# Reading a nanobody interface on SdhE, one edit at a time

The target is the FAD assembly factor SdhE from Gammaproteobacteria.

Target sequence: MDHNRLRWAARRGMLELDLLLTTFVERGYPQARPEDQARFERLLTCEDQDLFGWLMGRSEAPDAELRAIVAVVLDVCRAAP

Starting design, a nanobody numbered straight along its chain: QVQLQESGGGLVQAGGSLRLSCATSTHIDSLMLVAWFRQAPGKEREFVAVLFTFPDSTDYANSVKNRFTISRDNAKNTVYLQMNSLKPEDTAVYYCAAAERGGSYRRPEYYANWGQGTQVTVSS

Everything reported here, structures and changes in binding alike, is computed, not measured.

## 1. E100M

Tighter or looser binding after E100M?

Result: Tighter, by prediction, so E100M is carried forward. Position 100 lies in the binder's CDR3, the third binding loop. Its backbone hydrogen-bonds to the target's W8 before and after the edit, so what changes is the side chain: a negative charge gives way to a neutral, greasy one. That probably suits the neighborhood of an aromatic tryptophan better. The binder's F54 loses its packing against the target's M1, evidently at no great cost.

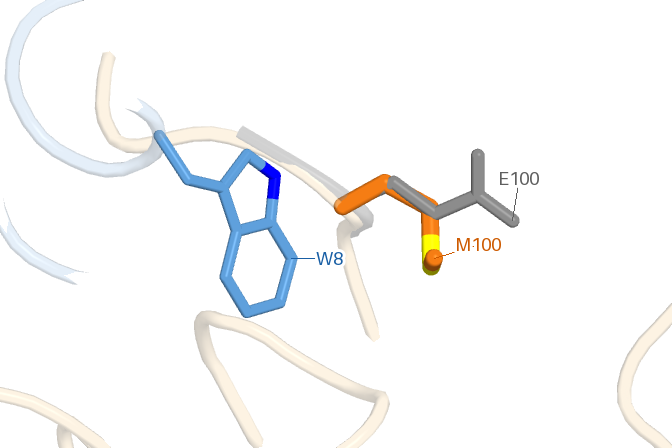
Close-up of E100M beside the target's W8, with the old side chain in gray, the new one in orange and the target in blue. These views use one predicted model apiece and draw its polar contacts as dashes; the description keeps to bonds found in a majority of the models.

## 2. A112D

When comparing with the working design, could you kindly tell me if the A112D version has improved binding to the target?

Result: No, predicted binding has declined, and by a wide margin. The working design stays as it was. A112 sits late in CDR3 and has no steady contact with the target. With aspartate there, the modelling no longer settles on a trustworthy complex. The contacts don't explain why; the lesson is only that a residue away from the interface can still matter.

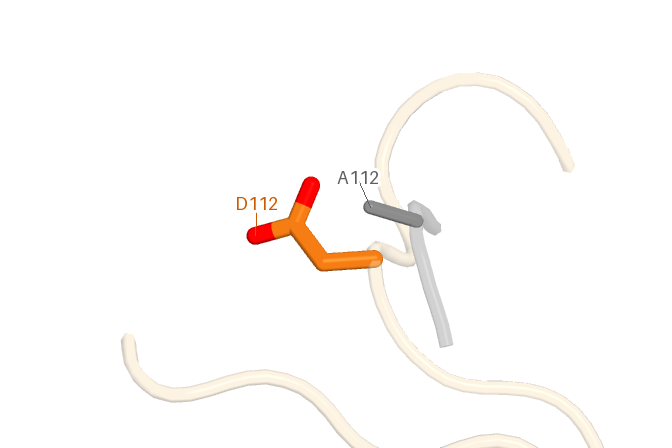
Close-up of A112D, where no target residue is close enough to be drawn.

## 3. S30D

Does S30D reduce the binder's affinity for the target?

Result: No, predicted affinity seems steady, and the edit is not kept. S30 is in CDR1, at the fringe of the interface, where it only grazes the target's W8. The aspartate does the same. With so little contact on either side of the edit, even a new negative charge seems to have little to act on.

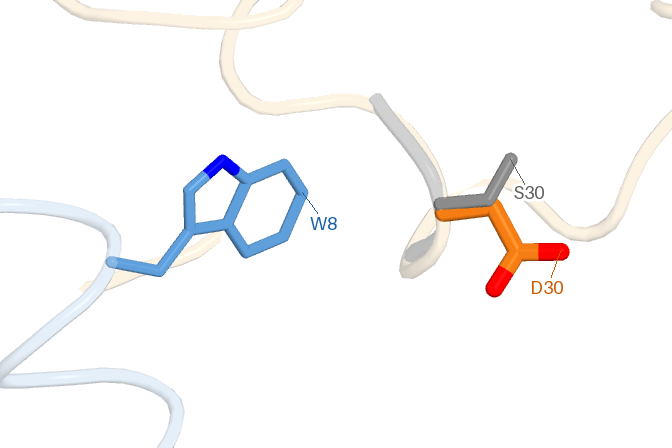
Close-up of S30D near the target's W8.

## 4. Y105K

Sorry for my English, but I want to ask: after the Y105K mutation, is the binding to the target going down?

Result: Yes, it is predicted to go down, and the edit is dropped. In CDR3, Y105 packs against the target's E47 and hydrogen-bonds to it through its backbone. K105 keeps the backbone bond and reaches the backbone of the target's T45 with its side chain, but the packing goes.

Elsewhere, the binder's D29 gains a salt bridge with the target's R5, and F54 touches M1 again. Against that, S104 loses its hydrogen bond to the target's Q49, and R106 loses both its packing and its backbone bond at E47. Lysine has no aromatic ring, and the new polar contacts apparently don't make up for the losses.

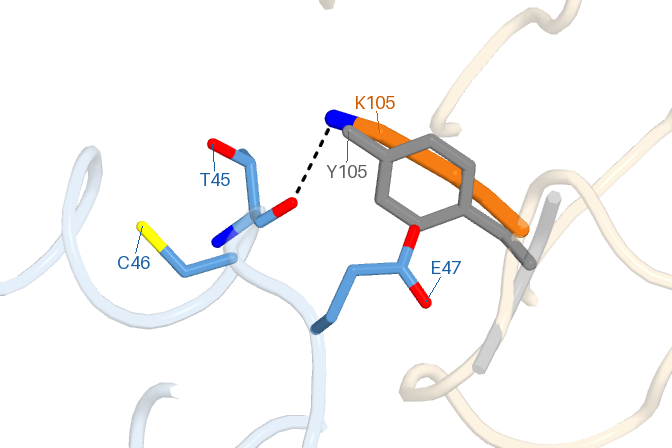
Close-up of Y105K with the target's T45, C46 and E47.

## 5. T53S and S104K

Evaluate how T53S and S104K, made together, affect this binder compared with the working design.

Result: The double mutant probably underperforms the working design in predicted binding, so neither edit is kept. In CDR2, S53 preserves the hydrogen bond that T53 makes to the target's R5. In CDR3, S104 gives up its hydrogen bond to the target's Q49, and K104 merely brushes E47. G103 gains a backbone-to-backbone hydrogen bond with the target's D48. The lost bond at Q49 may be part of the cost, but the two edits were not tested apart.

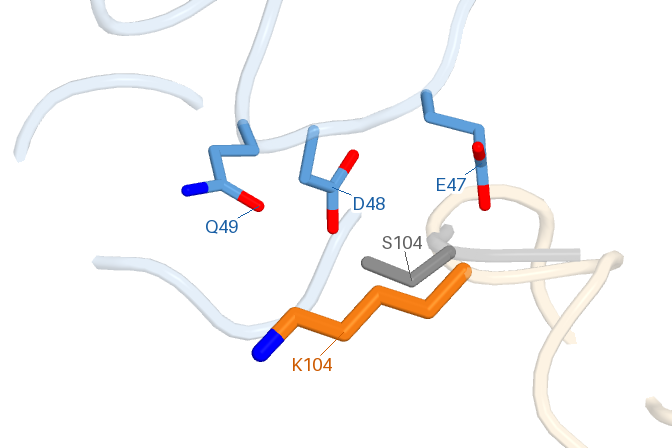
Close-up of S104K with the target's E47, D48 and Q49.

## 6. F52V and M100Y

Tighter or looser binding after F52V and M100Y together?

Result: Looser, by prediction, and the working design stands. F52, in CDR2, packs on the target's T45; the smaller valine hardly reaches it. Y100 keeps the backbone hydrogen bond to the target's W8 that M100 makes. The binder's S57 picks up packing on T45, while T53 loses its hydrogen bond to R5. Valine's smaller size is a plausible reason for the weaker contact at T45, but the pair can't tell us which edit does the harm.

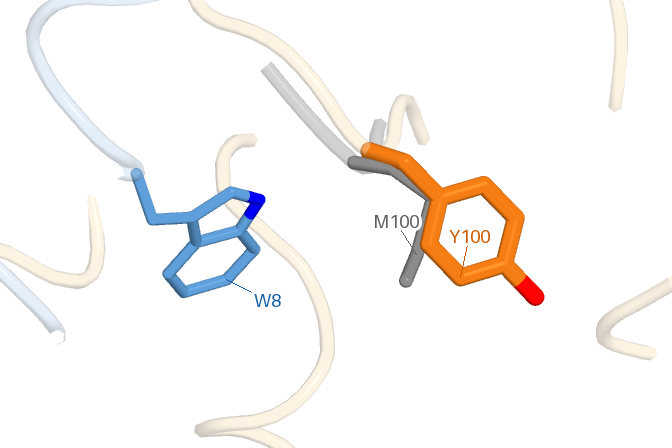
Close-up of M100Y beside the target's W8.

## 7. Y105F

When comparing with the working design, could you kindly tell me if the Y105F version has improved binding to the target?

Result: Yes, predicted binding has improved, and Y105F joins the working design. Position 105 again, but this time the aromatic ring stays and only the hydroxyl goes. F105 keeps its backbone hydrogen bond to the target's E47 and now packs on T45 and C46 as well as E47. G103 also gains a backbone-to-backbone hydrogen bond with D48. A less polar ring probably suits this packed spot better.

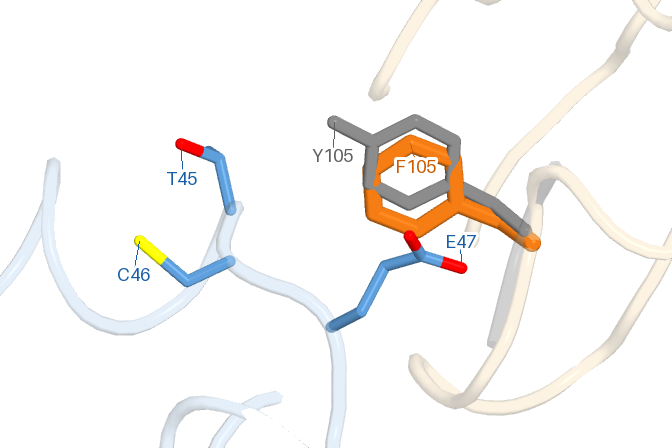
Close-up of Y105F with the target's T45, C46 and E47.

## 8. G102D

Does G102D reduce the binder's affinity for the target?

Result: Yes, predicted affinity seems to fall sharply, and the edit is rejected. G102, in CDR3, lightly touches the target's R12 and D48. With aspartate, no reliable complex emerges from the modelling, so there are no new contacts to read. One possible reason is charge: the edit puts a negative side chain near the target's own negative D48.

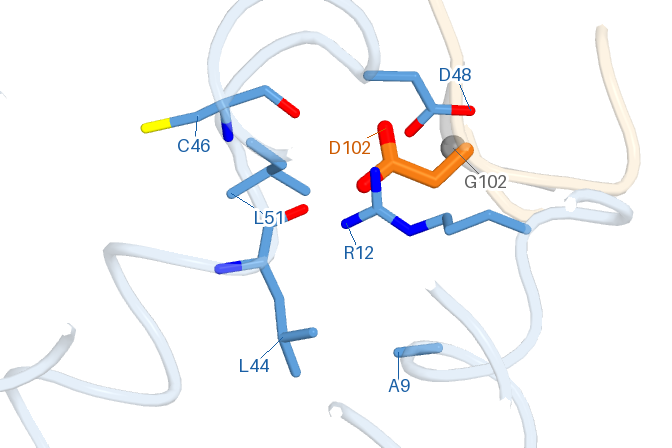
Close-up of G102D laid onto the earlier design's pose, with the target's A9, R12, L44, C46, D48 and L51.

## 9. F54L and S104R

Sorry for my English, but I want to ask: after the F54L and S104R mutations, is the binding to the target going down?

Result: Yes, it is expected to go down, and both edits are left behind. F54, in CDR2, packs on the target's R5, L6 and A9. L54 keeps R5, gains M1 and loses the other two. At 104, serine's hydrogen bond to the target's Q49 is replaced by arginine packing on that residue. T53 gains a backbone hydrogen bond to R5. Leucine lacks the broad ring of phenylalanine, which may weaken the packing, though the share of each edit remains unknown.

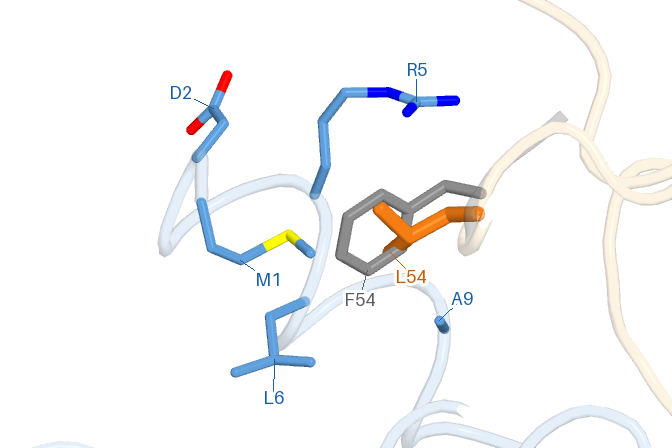
Close-up of F54L with the target's M1, D2, R5, L6 and A9.

## 10. S30N

Evaluate how S30N affects this binder compared with the working design.

Result: It probably matches the working design in predicted binding, and it is not carried forward. Like serine, and like the aspartate tried earlier, N30 makes only fleeting contact with the target's W8. Charged or neutral, a side chain at this fringe position seems to have little influence.

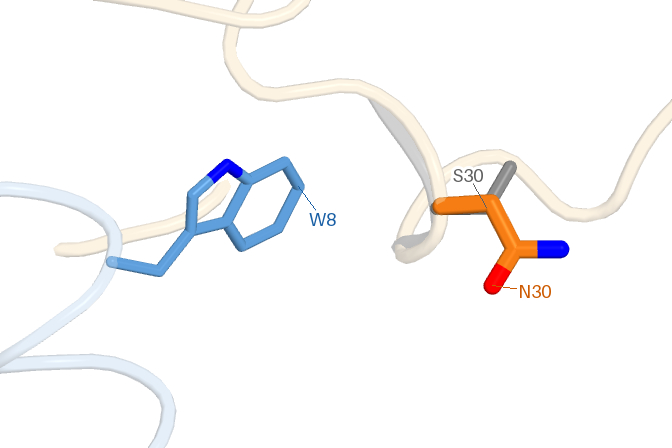
Close-up of S30N near the target's W8.

## 11. G102N and Y110S

Tighter or looser binding after G102N and Y110S together?

Result: Tighter, by prediction, and both edits enter the working design. Both positions are in CDR3. N102's side chain hydrogen-bonds to the backbone of the target's A9 and packs on R12, where glycine had only light contacts. Position 110 has no steady contact with the target before or after. Asparagine is polar but uncharged, so it can hydrogen-bond without aspartate's negative charge. The new contacts point to N102, but the gain belongs to the pair until the edits are separated.

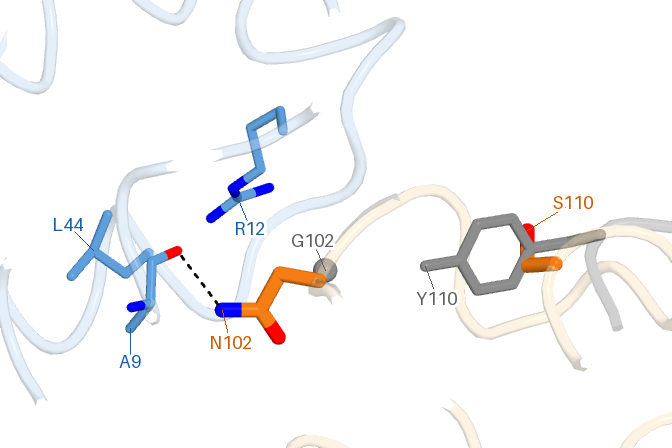
Close-up of G102N and Y110S with the target's A9, R12 and L44.

## 12. F105Y

When comparing with the working design, could you kindly tell me if the F105Y version has improved binding to the target?

Result: No, predicted binding has declined, so F105 stays. This edit puts the hydroxyl back. Y105 still packs on the target's E47 and keeps its backbone hydrogen bond there. Nearby, N102's side chain swaps its hydrogen bond from the backbone of A9 to that of L44. The extra polar group again seems unwelcome, in line with the earlier swap in the other direction.

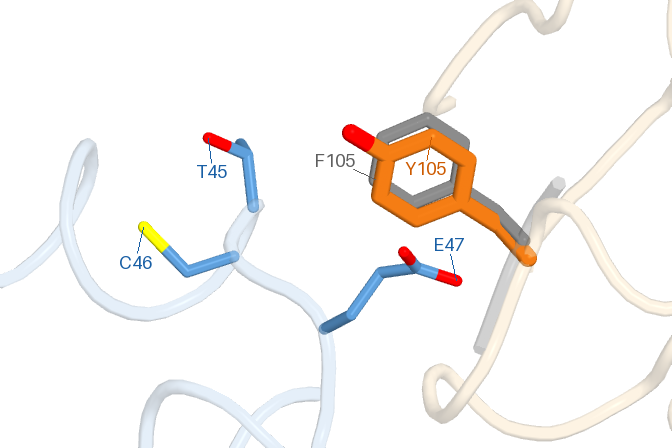
Close-up of F105Y with the target's T45, C46 and E47.

## 13. M100E

Does M100E reduce the binder's affinity for the target?

Result: Yes, predicted affinity seems to decrease, and M100 is retained. This restores the starting residue. The backbone hydrogen bond to the target's W8 survives once more, so that bond can't account for the difference. R101 loses its packing on R11, and G103 loses its backbone bond with D48. As before, a negative charge beside W8 is probably a poorer fit than neutral methionine.

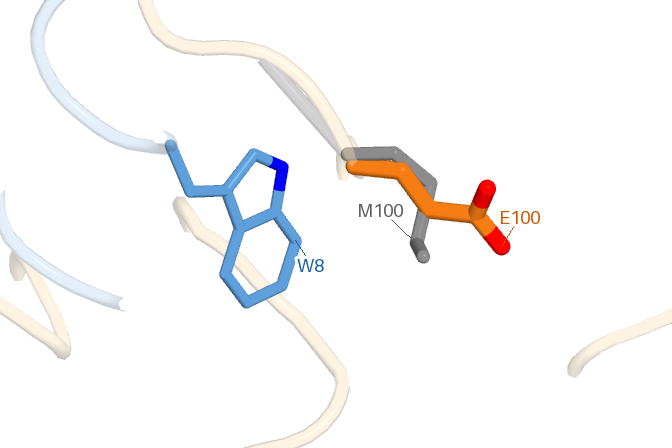
Close-up of M100E beside the target's W8.

## 14. G103L

Sorry for my English, but I want to ask: after the G103L mutation, is the binding to the target going down?

Result: Yes, it is predicted to go down steeply, and the edit is discarded. G103, in CDR3, pairs backbone to backbone with the target's D48. L103 packs on R12 instead, and that pairing disappears. R101 loses its packing on R11 and R12. N102 trades its bond to A9's backbone for others to R12 and the backbone of L44. Leucine's bulk probably doesn't suit a place where glycine brings the two backbones together.

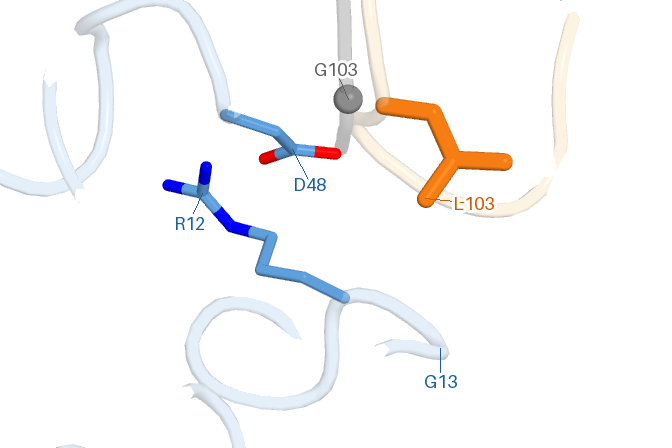
Close-up of G103L with the target's R12, G13 and D48.

## 15. G103F

Evaluate how G103F affects this binder compared with the working design.

Result: It probably underperforms the working design by a wide margin in predicted binding, and glycine stays. F103 packs on the target's M14 and D48, yet the backbone pairing with D48 is gone. R101 loses R11, and N102 shifts from A9's backbone to L44's. Two bulky side chains have now found packing here and still fared badly, which again suggests that size is the problem.

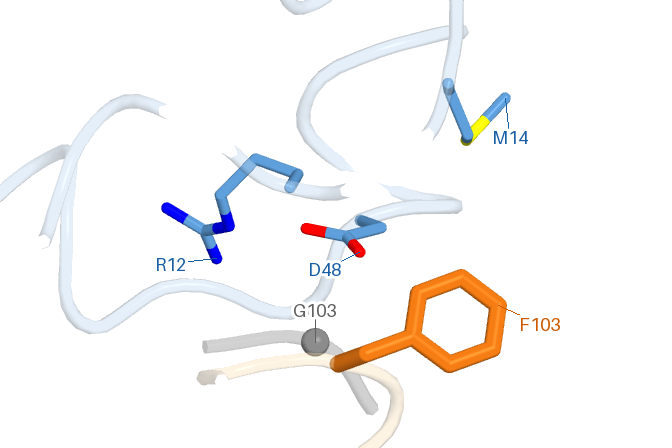
Close-up of G103F with the target's R12, M14 and D48.

## 16. N102L

Tighter or looser binding after N102L?

Result: Looser, by prediction, and N102 remains. L102 packs on the target's A9, R12 and L44, more residues than asparagine packs on, but it can't make the side-chain hydrogen bond to A9's backbone. G103's bond with D48 is lost too. Greasy contact apparently doesn't replace a polar side chain here.

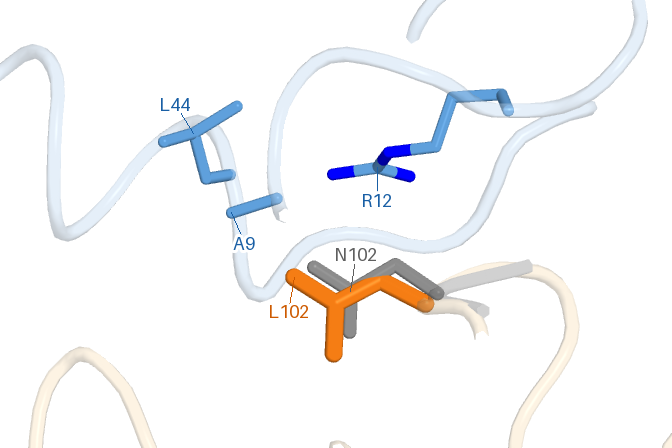
Close-up of N102L with the target's A9, R12 and L44.

## 17. R101L

When comparing with the working design, could you kindly tell me if the R101L version has improved binding to the target?

Result: No, predicted binding has declined, and R101 is kept. In CDR3, R101 packs along the target's R11, R12 and G13. L101 only skims W8 and R11, and G103's backbone bond with D48 goes as well. Leucine is shorter, which probably explains the lost reach.

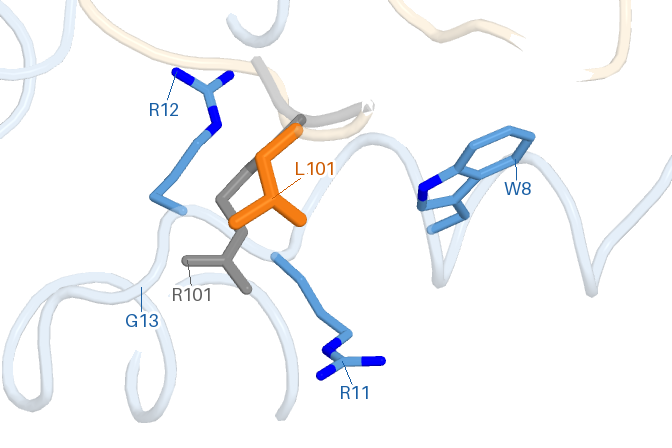
Close-up of R101L with the target's W8, R11, R12 and G13.

## The final design

The best design carries E100M, G102N, Y105F and Y110S, and is predicted to bind far better than the start.

Final design: QVQLQESGGGLVQAGGSLRLSCATSTHIDSLMLVAWFRQAPGKEREFVAVLFTFPDSTDYANSVKNRFTISRDNAKNTVYLQMNSLKPEDTAVYYCAAAMRNGSFRRPESYANWGQGTQVTVSS

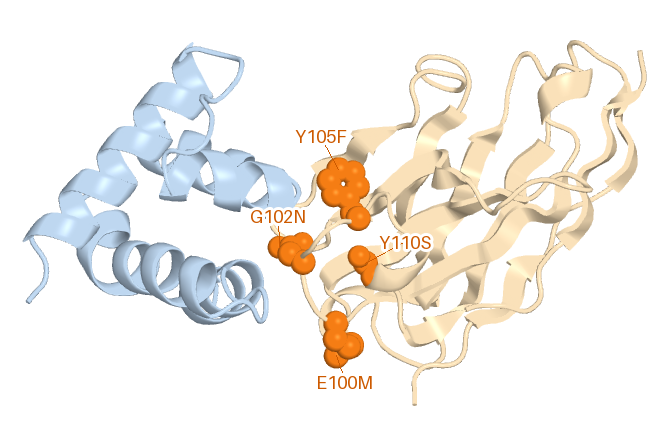
The whole final complex, with the target in pale blue, the binder in pale orange and the side chains that differ from the start as orange spheres.

## What this target wants from a binder

The predictions favor a CDR3 that follows the target from W8 to E47, with a different demand at nearly every step. At 100, they favor neutral methionine over glutamate beside W8; tyrosine was tried only alongside another edit. At 101, a long arginine that lies along R11, R12 and G13 does better than leucine. At 102, asparagine, polar and uncharged, is favored over leucine, while aspartate fares very badly when it replaces glycine. At 103, keep glycine: both bulky replacements cost a great deal. At 105, use phenylalanine, since tyrosine and lysine both do worse near T45, C46 and E47.

CDR2 appears to supply the greasy support, with F52 on T45 and F54 on R5, L6 and A9, while T53 hydrogen-bonds to R5. Shrinking either phenylalanine came with weaker predicted binding, but always with a second edit, so that advice is tentative. The same doubt covers replacing S104 with lysine or arginine.

Position 30 looks free to vary, at least among serine, aspartate and asparagine. Avoid adding negative charge at 100 or 102, bulk at 103, and aspartate at 112, even though 112 doesn't touch the target.